The target is a TerD domain-containing protein, and the binder is a nanobody. The site spans the target's helical stretch around F183–M187, strand residues D52 and M65–V67, and loop residues including D50, W69–L73, F119 and R181. All structures and binding effects described here come from computation, and none has been measured in a laboratory.

Target sequence: MSVNLQKGQKISLDKEAGGGLSRVTMGLGWDAIKSKGFFGFGGGKSEAVDLDASVVMFDESNRPMDVVWFRQLKSRDGSISHSGDNRTGAGDGDDEQISVDLNAVPANVKALVFTVNSFTGQNFSTVENAYCRLINAANQQEVARFNLSVTGSHSAQIMAKLYRHNGEWKMHAIGENGTGRTFDDLMPQITVHL

Starting nanobody: QVQLVESGGGSVQAGGSLRLSCAASGNISNSLEKGWFRQGPGKEREGVASIARYSGLTYYTDSVKGRFTISQDNAKNTIYLQMNSLKPEDTAMYFCAGSLLKGVDRRGKFEFAYWGRGTQVTVSS

Computed backbone of the complex, before any changes:
Amino acid sequence: MSVNLQKGQKISLDKEAGGGLSRVTMGLGWDAIKSKGFFGFGGGKSEAVDLDASVVMFDESNRPMDVVWFRQLKSRDGSISHSGDNRTGAGDGDDEQISVDLNAVPANVKALVFTVNSFTGQNFSTVENAYCRLINAANQQEVARFNLSVTGSHSAQIMAKLYRHNGEWKMHAIGENGTGRTFDDLMPQITVHL
Amino acid sequence: QVQLVESGGGSVQAGGSLRLSCAASGNISNSLEKGWFRQGPGKEREGVASIARYSGLTYYTDSVKGRFTISQDNAKNTIYLQMNSLKPEDTAMYFCAGSLLKGVDRRGKFEFAYWGRGTQVTVSS
């Protein structure tokens, strides 16, 4: 049932979910690339990578209205929450989850742009099998998946956009690599996709 | 090295206004999220306001909403705090601070690693 998205692809969320989509979860997952042992002792040890997901909310004039990220785990309007806020309900294989109540998102919000950043500045050379996926929260079915093409020279990515178009929600698989430690460093690149 | 230098403090009667400035300098100072903290007599330091460099998104503690406005001039690498309708309880040392995330896990300590010396604000009744 899930759509495997290609970079640049746009889909209707209601059509892919079979209608009635109201609450979604955007899941982010990745694997750390196993490094050789520092002194050759024992087997290789997975390198810890501290990636954080964020979502920036934009109005119809392409102005940022709010952000959900590690410093603010819920949007001020209450429509969006990050897994750090709901630690007991997350955990189906994704490393981070952002929940969106699509019906509660204010009507003047045009777009939700999802990003991932390395806080410590580590680049993607230590990351593989990165993906983002959209889950229908009502039945836990994966609606769409976008396997991310990440390169070692970058430390951030603009993953996807959820946006309103003709009275419905759509998903745009962006997959644009970038640099920066937080969503805010990506803002010049994000605005190109609005 | 990062330097944060506050100015604009002073004494004012209740209902008055003051404008604080924080000039930032140093290698990574323009990458930091910057904000204002304050510490009143016998109180713990508390966050007052912050502003993101590119998006301009702001945060305010509840006790100052509608009265204080944070702004930035990125060309001068400076943030400001316009404080209106000041109350005696706003009396505090006001600090400019810049954040640098340090951590090796998802919950890594998010601390403001860079601090100015502070500027005193005194509001008399």

Numbering runs sequentially along each chain, with no antibody scheme. Residues belong to the binder unless marked as the target's. Each variant is compared with the working design, the best one up to that point.

Q: In CDR1, L32 has no steady contact. In CDR2, Y54 hydrogen-bonds through its backbone to target D184 and rests against target D184, D185, M187 and P188. Is the L32Y, Y54N variant likely to gain or lose affinity?

A: It is predicted to gain, and both substitutions enter the working design. N54 covers less surface but adds a hydrogen bond to the backbone of target D184, while Y32 grazes target T182 and D184. A compact polar residue may suit this helix, though either substitution could be responsible.

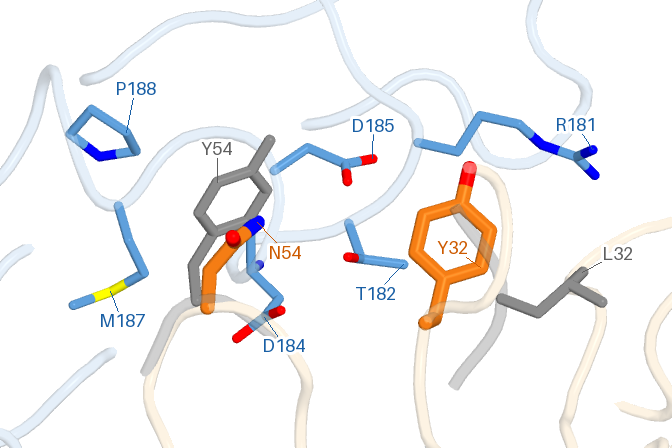
Y54N and L32Y near target T182, D184 and M187, with old side chains gray, new ones orange and target residues blue. Throughout, dashed lines are the polar contacts of just the one model drawn; some don't hold up in repeat predictions, and the text doesn't count them.

Q: K109 in CDR3 has no steady contact. True or false: K109E would favor binding.

A: False; it is predicted to disfavor binding. E109 makes no steady contact either, so the contacts leave the loss unexplained.

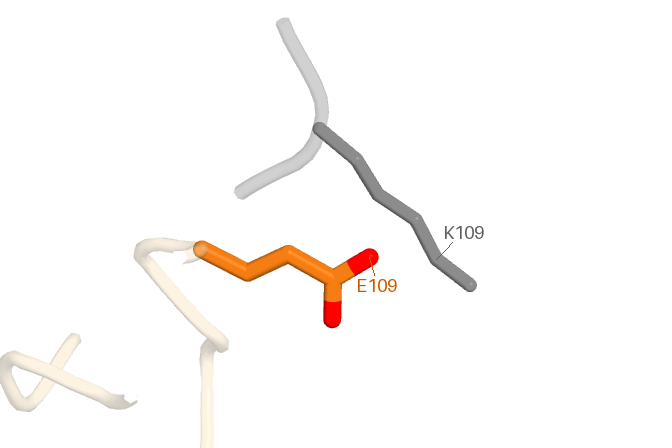
K109E, overlaid on the new pose, with no target residue close enough to draw.

Q: Y32 and R53 lightly touch target D184. R106 in CDR3 packs against target F119 and forms salt bridges with target D50, D52 and E96. After Y32F, R53I and R106Y, how well does the nanobody bind?

A: Far less well, by prediction. F32 meets target W69 and T182, and the I53 backbone bonds to target D184, but Y106 merely rests on target D50. Removing a positive charge from an acidic cluster is a plausible cause, though not an isolated one.

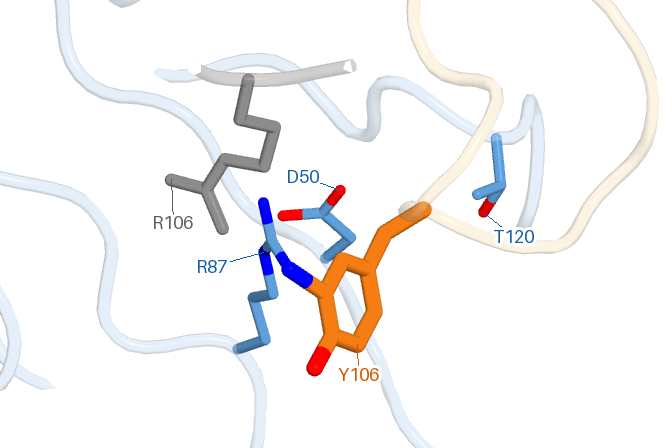
R106Y, overlaid on the new pose, near target D50, R87 and T120.

Q: L57 in CDR2 lies across target P64–V67 and F183, and V104 in CDR3 touches target F119. If the working design acquires L57I and V104L, which way does binding move?

A: Sharply downward, the prediction says. I57 loses target M65, and L104 moves to target T120. Isoleucine branches closer to the backbone than leucine and may fit this patch less well, but L104 could also contribute.

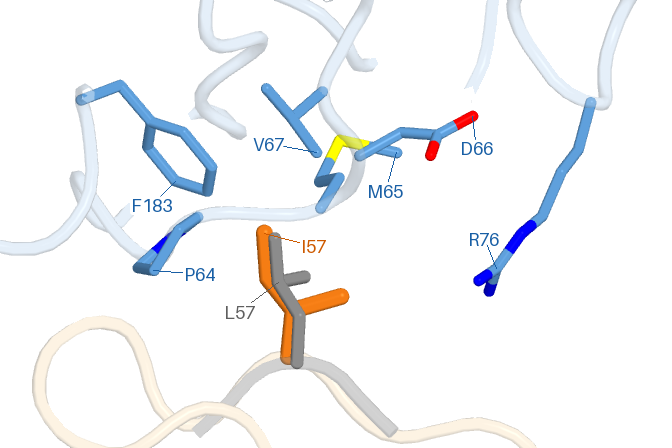
L57I beside target P64–V67 and F183.

Q: R107 and K109 have no steady contacts, and G108 grazes target F70 and R71. How do R107S, G108R and K109E affect the thermodynamic favorability of binding?

A: It is predicted to stay about level, and the working design is unchanged. R108 forms salt bridges with target D50 and D52, while R106 loses those with target D52 and E96. S107 stays free and E109 brushes target F119. One arginine may largely be replacing another.

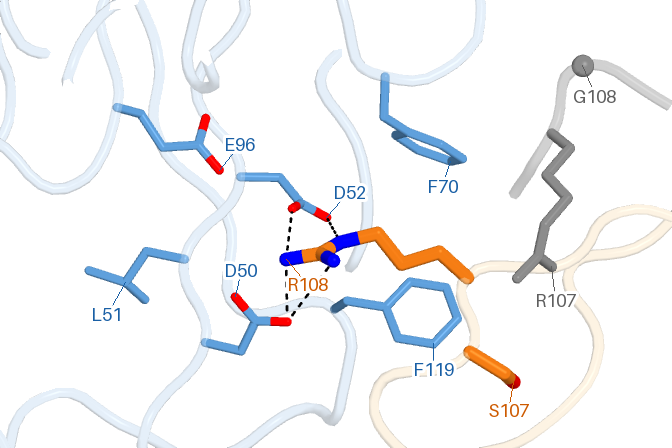
G108R and R107S, overlaid on the new pose, near target D50, D52, F70 and E96.

Q: In CDR3, K102 brushes target R181 and F110 packs against target R71. Is the K102W, F110Y variant likely to gain or lose affinity?

A: It is predicted to lose. W102 lies against target R181, and Y110 keeps the contact with target R71. Aromatic rings often pair well with arginine, so these contacts offer no clear explanation.

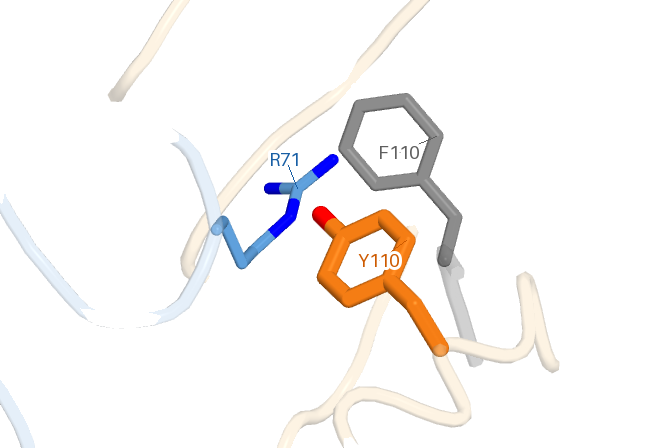
F110Y beside target R71.

Q: S55 in CDR2 hydrogen-bonds to target D184 through both side chain and backbone, and touches target P64 and M187. L101 in CDR3 contacts target R181 and T182, bonding to the former through its backbone. True or false: S55D with L101M would favor binding.

A: False; predicted binding falls steeply, and no reliable bound arrangement emerges. An aspartate at 55 would probably repel target D184, although the share due to M101 is unknown.

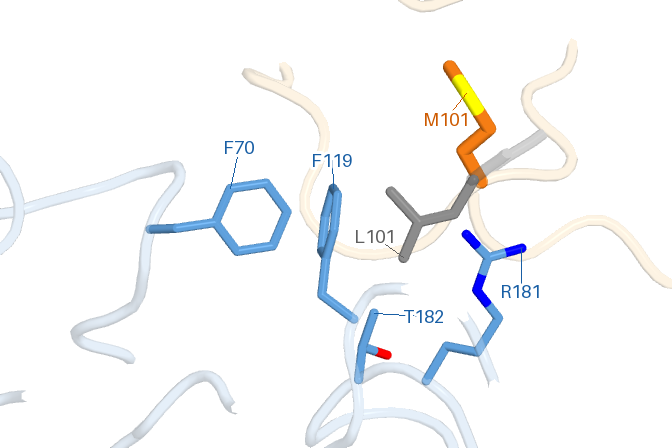
L101M, laid onto the earlier pose, near target F70, F119, R181 and T182.

Q: S55 bonds to target D184, and R106 pairs with target D50, D52 and E96. After S55L and R106V, how well does the nanobody bind?

A: Much less well, according to the prediction, which cannot place it confidently. Neither hydrocarbon side chain can supply the original hydrogen bond or salt bridges, so two polar anchors are probably lost together.

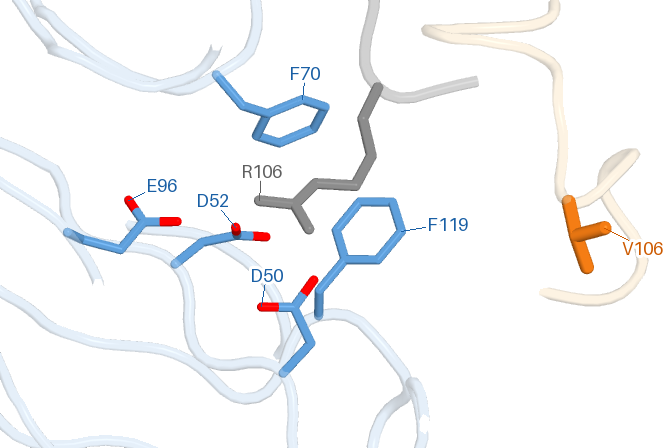
R106V, laid onto the earlier pose, near target D50, D52 and E96.

Q: D105 in CDR3 has no steady contact. If the working design acquires D105V, which way does binding move?

A: Downward, by prediction. V105 only skims target T120, while L101 loses target T182 and R106 loses target F119. The substitution may disturb how the loop presents its neighbors.

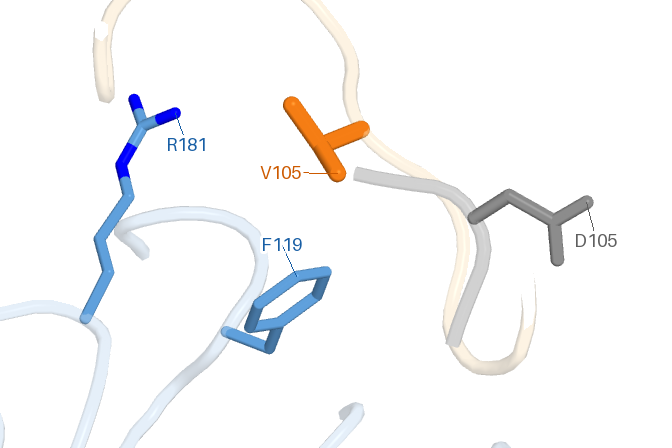
D105V, overlaid on the new pose, near target F119 and R181.

Q: S55 bonds to target D184, L57 covers target P64–V67 and F183, and V104 touches target F119. How do S55Y, L57Y and V104L affect the favorability of binding?

A: It drops greatly in the prediction, with no dependable placement on the target. Two large rings may crowd the close fit of CDR2, and serine's hydrogen bond is probably lost as well.

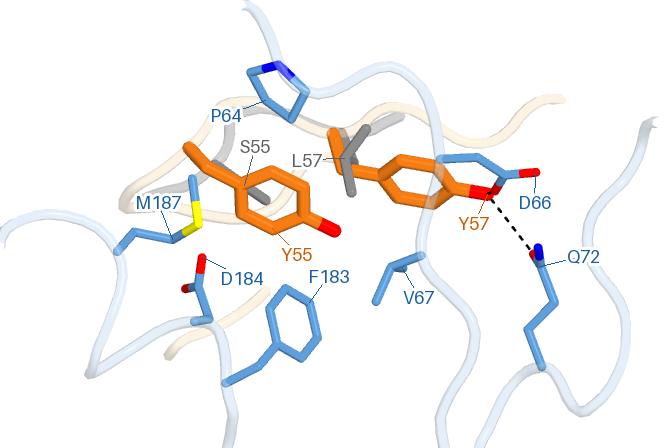
S55Y and L57Y near target P64, V67, F183, D184 and M187.

Q: A52 in CDR2 grazes target D184, S55 bonds to it, and L57 covers target P64–V67 and F183. Is the A52D, S55K, L57I variant likely to gain or lose affinity?

A: It is predicted to lose heavily, and its position is uncertain. Lysine could complement target D184 in charge, yet may be too long for serine's place. The new aspartate may also repel target D184, so the cause remains unresolved.

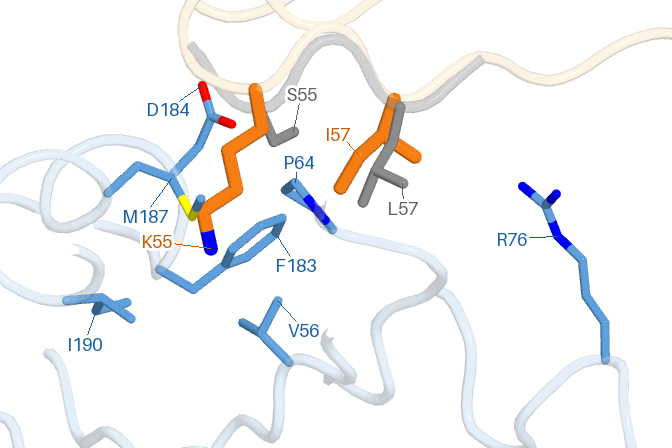
S55K and L57I, laid onto the earlier pose, near target P64, F183, D184 and M187.

Q: L57 lies on target P64–V67 and F183, V104 touches target F119, and R106 holds the target's acidic cluster. True or false: L57I, V104L and R106Y together would favor binding.

A: False; they are predicted to weaken it. I57 again misses target M65, L104 has no steady partner, and Y106 grazes target F119 and T120 without salt bridges. Those losses could account for the decline, but not for why it is milder than with L57I and V104L alone.

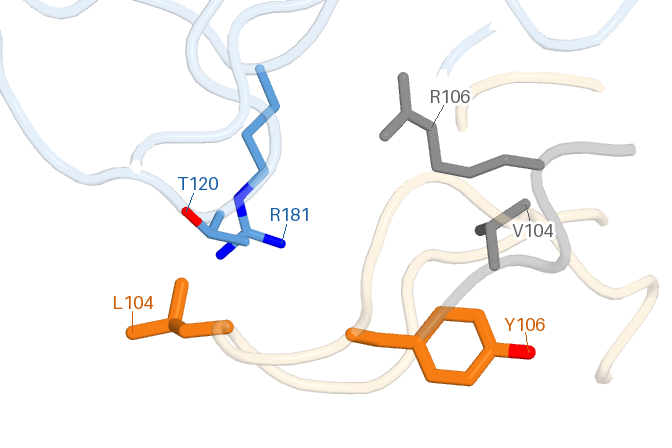
R106Y and V104L, overlaid on the new pose, near target T120 and R181.

Q: A52 just reaches target D184, while S99 and D105 in CDR3 have no steady contacts. After A52L, S99E and D105V, how well does the nanobody bind?

A: Better, by prediction, and all three join the working design. L52 packs against target W69, F183 and D184, and Y59 gains a hydrogen bond to target W69. E99 has no steady partner, and V105 brushes target F119. Since D105V alone was unfavorable, leucine filling space beside the aromatic rings is a likely explanation, though unproven.

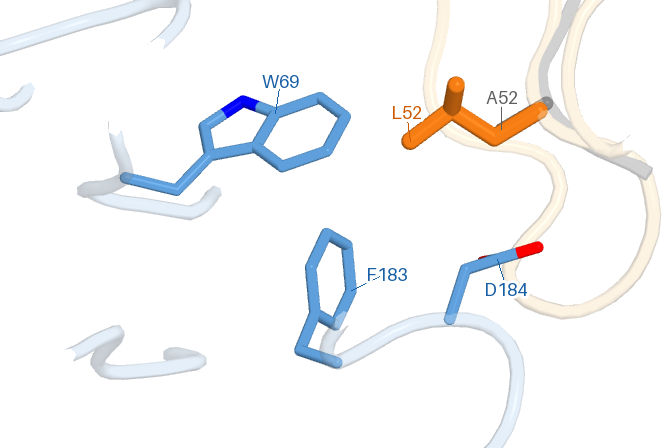
A52L beside target W69, F183 and D184.

Q: In CDR2, N54 hydrogen-bonds to target D184, the T58 backbone to target R76, and Y59 to target W69 and Q72. If the working design acquires N54K, T58L and Y59V, which way does binding move?

A: Steeply downward, the prediction says. The backbone bonds from 54 and 58 survive, but K54 lacks asparagine's extra bond, and V59 only rests on target W69. Losing these polar links probably outweighs new packing by R107 on target D52 and F70.

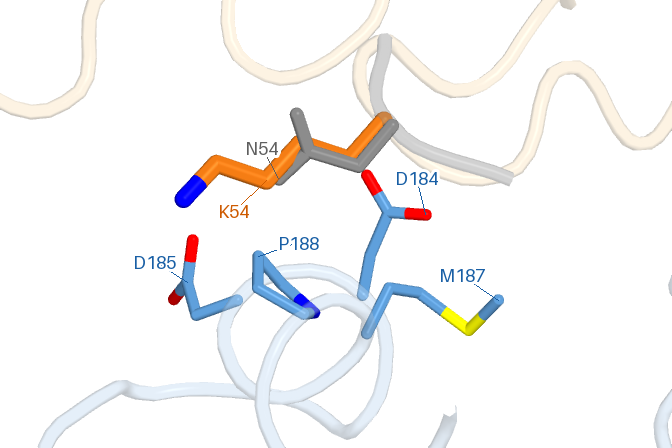
N54K near target D184, D185, M187 and P188.

Q: G108 now has no steady contact. How does G108R alone affect the favorability of binding?

A: It is predicted to rise, and R108 is carried forward. This time it hydrogen-bonds to the backbone of target F70. Y32 gains a bond to target D185, Y59 switches its bonding to target D66, and F110 leaves target R71. The benefit may come from reaching a new partner while R106 keeps target D50 and D52, unlike in the earlier combination.

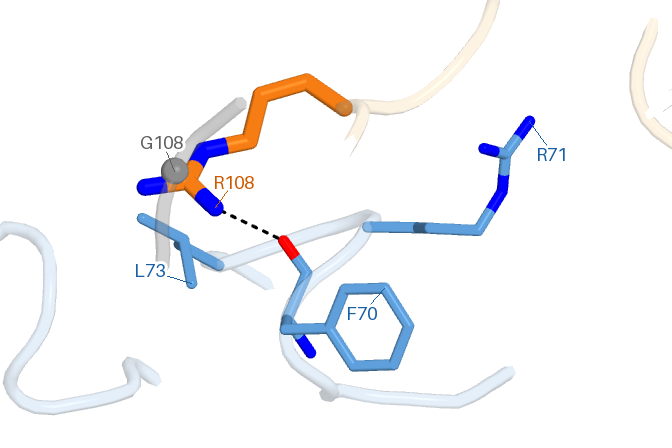
G108R, overlaid on the new pose, near target F70, R71 and L73.

Q: L101 packs against target F70, and the backbones of both L101 and G103 bond to target R181. Is the L101V, G103R variant likely to gain or lose affinity?

A: It is predicted to lose. R103 forms salt bridges with target D50 and D52, but the binder shifts and both bonds to target R181 disappear. V101 makes only light contacts, and R106 loses its bridge to target D50. The added arginine seems to displace existing interactions, though the shorter valine may contribute.

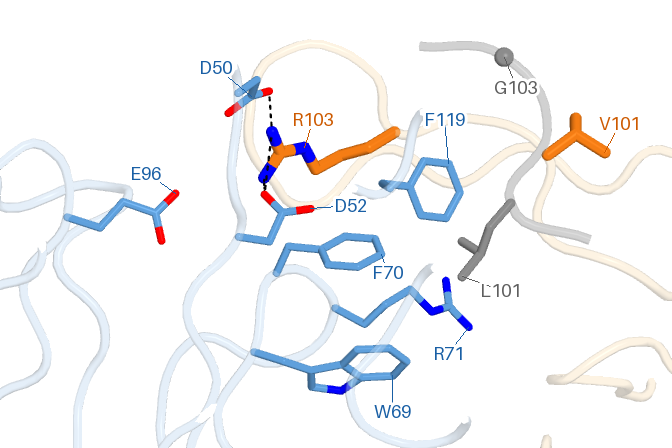
L101V and G103R near target D50, D52, F70 and F119.

Q: L57 covers target P64–V67, V104 skims target F119 and T120, and the R107 backbone bonds to target R71. True or false: L57I, V104L and R107S would favor binding.

A: False; predicted binding weakens. I57 gains target F183 but again loses target M65, L104 rests on target T120, and S107 has no steady contact. R106 also loses its bridge to target D50. The recurring L57I, V104L pair is suspect, but its members are never cleanly separated.

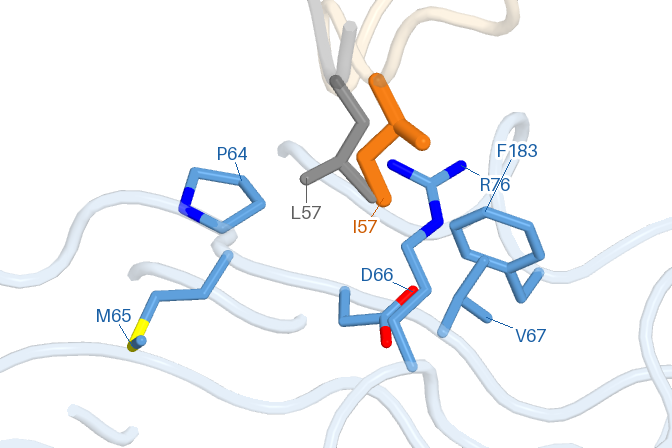
L57I beside target P64–V67, R76 and F183.

The best design overall carries L32Y, A52L, Y54N, S99E, D105V and G108R. It is predicted to bind far better than the start, with a confidently modelled interface.

Final nanobody: QVQLVESGGGSVQAGGSLRLSCAASGNISNSYEKGWFRQGPGKEREGVASILRNSGLTYYTDSVKGRFTISQDNAKNTIYLQMNSLKPEDTAMYFCAGELLKGVVRRRKFEFAYWGRGTQVTVSS

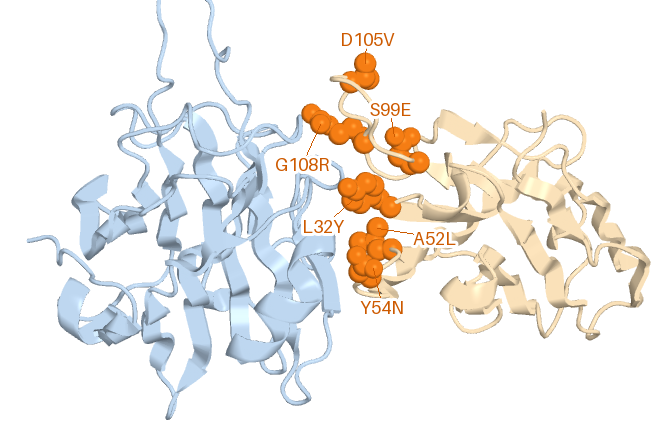
The final complex, with the target pale blue, the binder pale orange and side chains that differ from the start as orange spheres.

The predictions favor a closely fitted CDR2. Small polar N54 and S55 bond to target D184, and leucines at 52 and 57 cover target W69, F183 and P64–V67. Y59 bonds to target D66, while in CDR1, Y32 bonds to target D185 and E33 pairs with target R71.

In CDR3, they favor arginine at 106 for target D50 and D52, arginine at 108 for the backbone of target F70, and a loop shape that lets the L101 and G103 backbones reach target R181.

They argue against replacing S55, L57 or R106, although that evidence comes entirely from combined substitutions. Extra arginines at the target's acidic cluster bring no predicted gain where R106 loses salt bridges in exchange. Even positions without steady contacts need care, since K109E and D105V each lower predicted binding when made alone.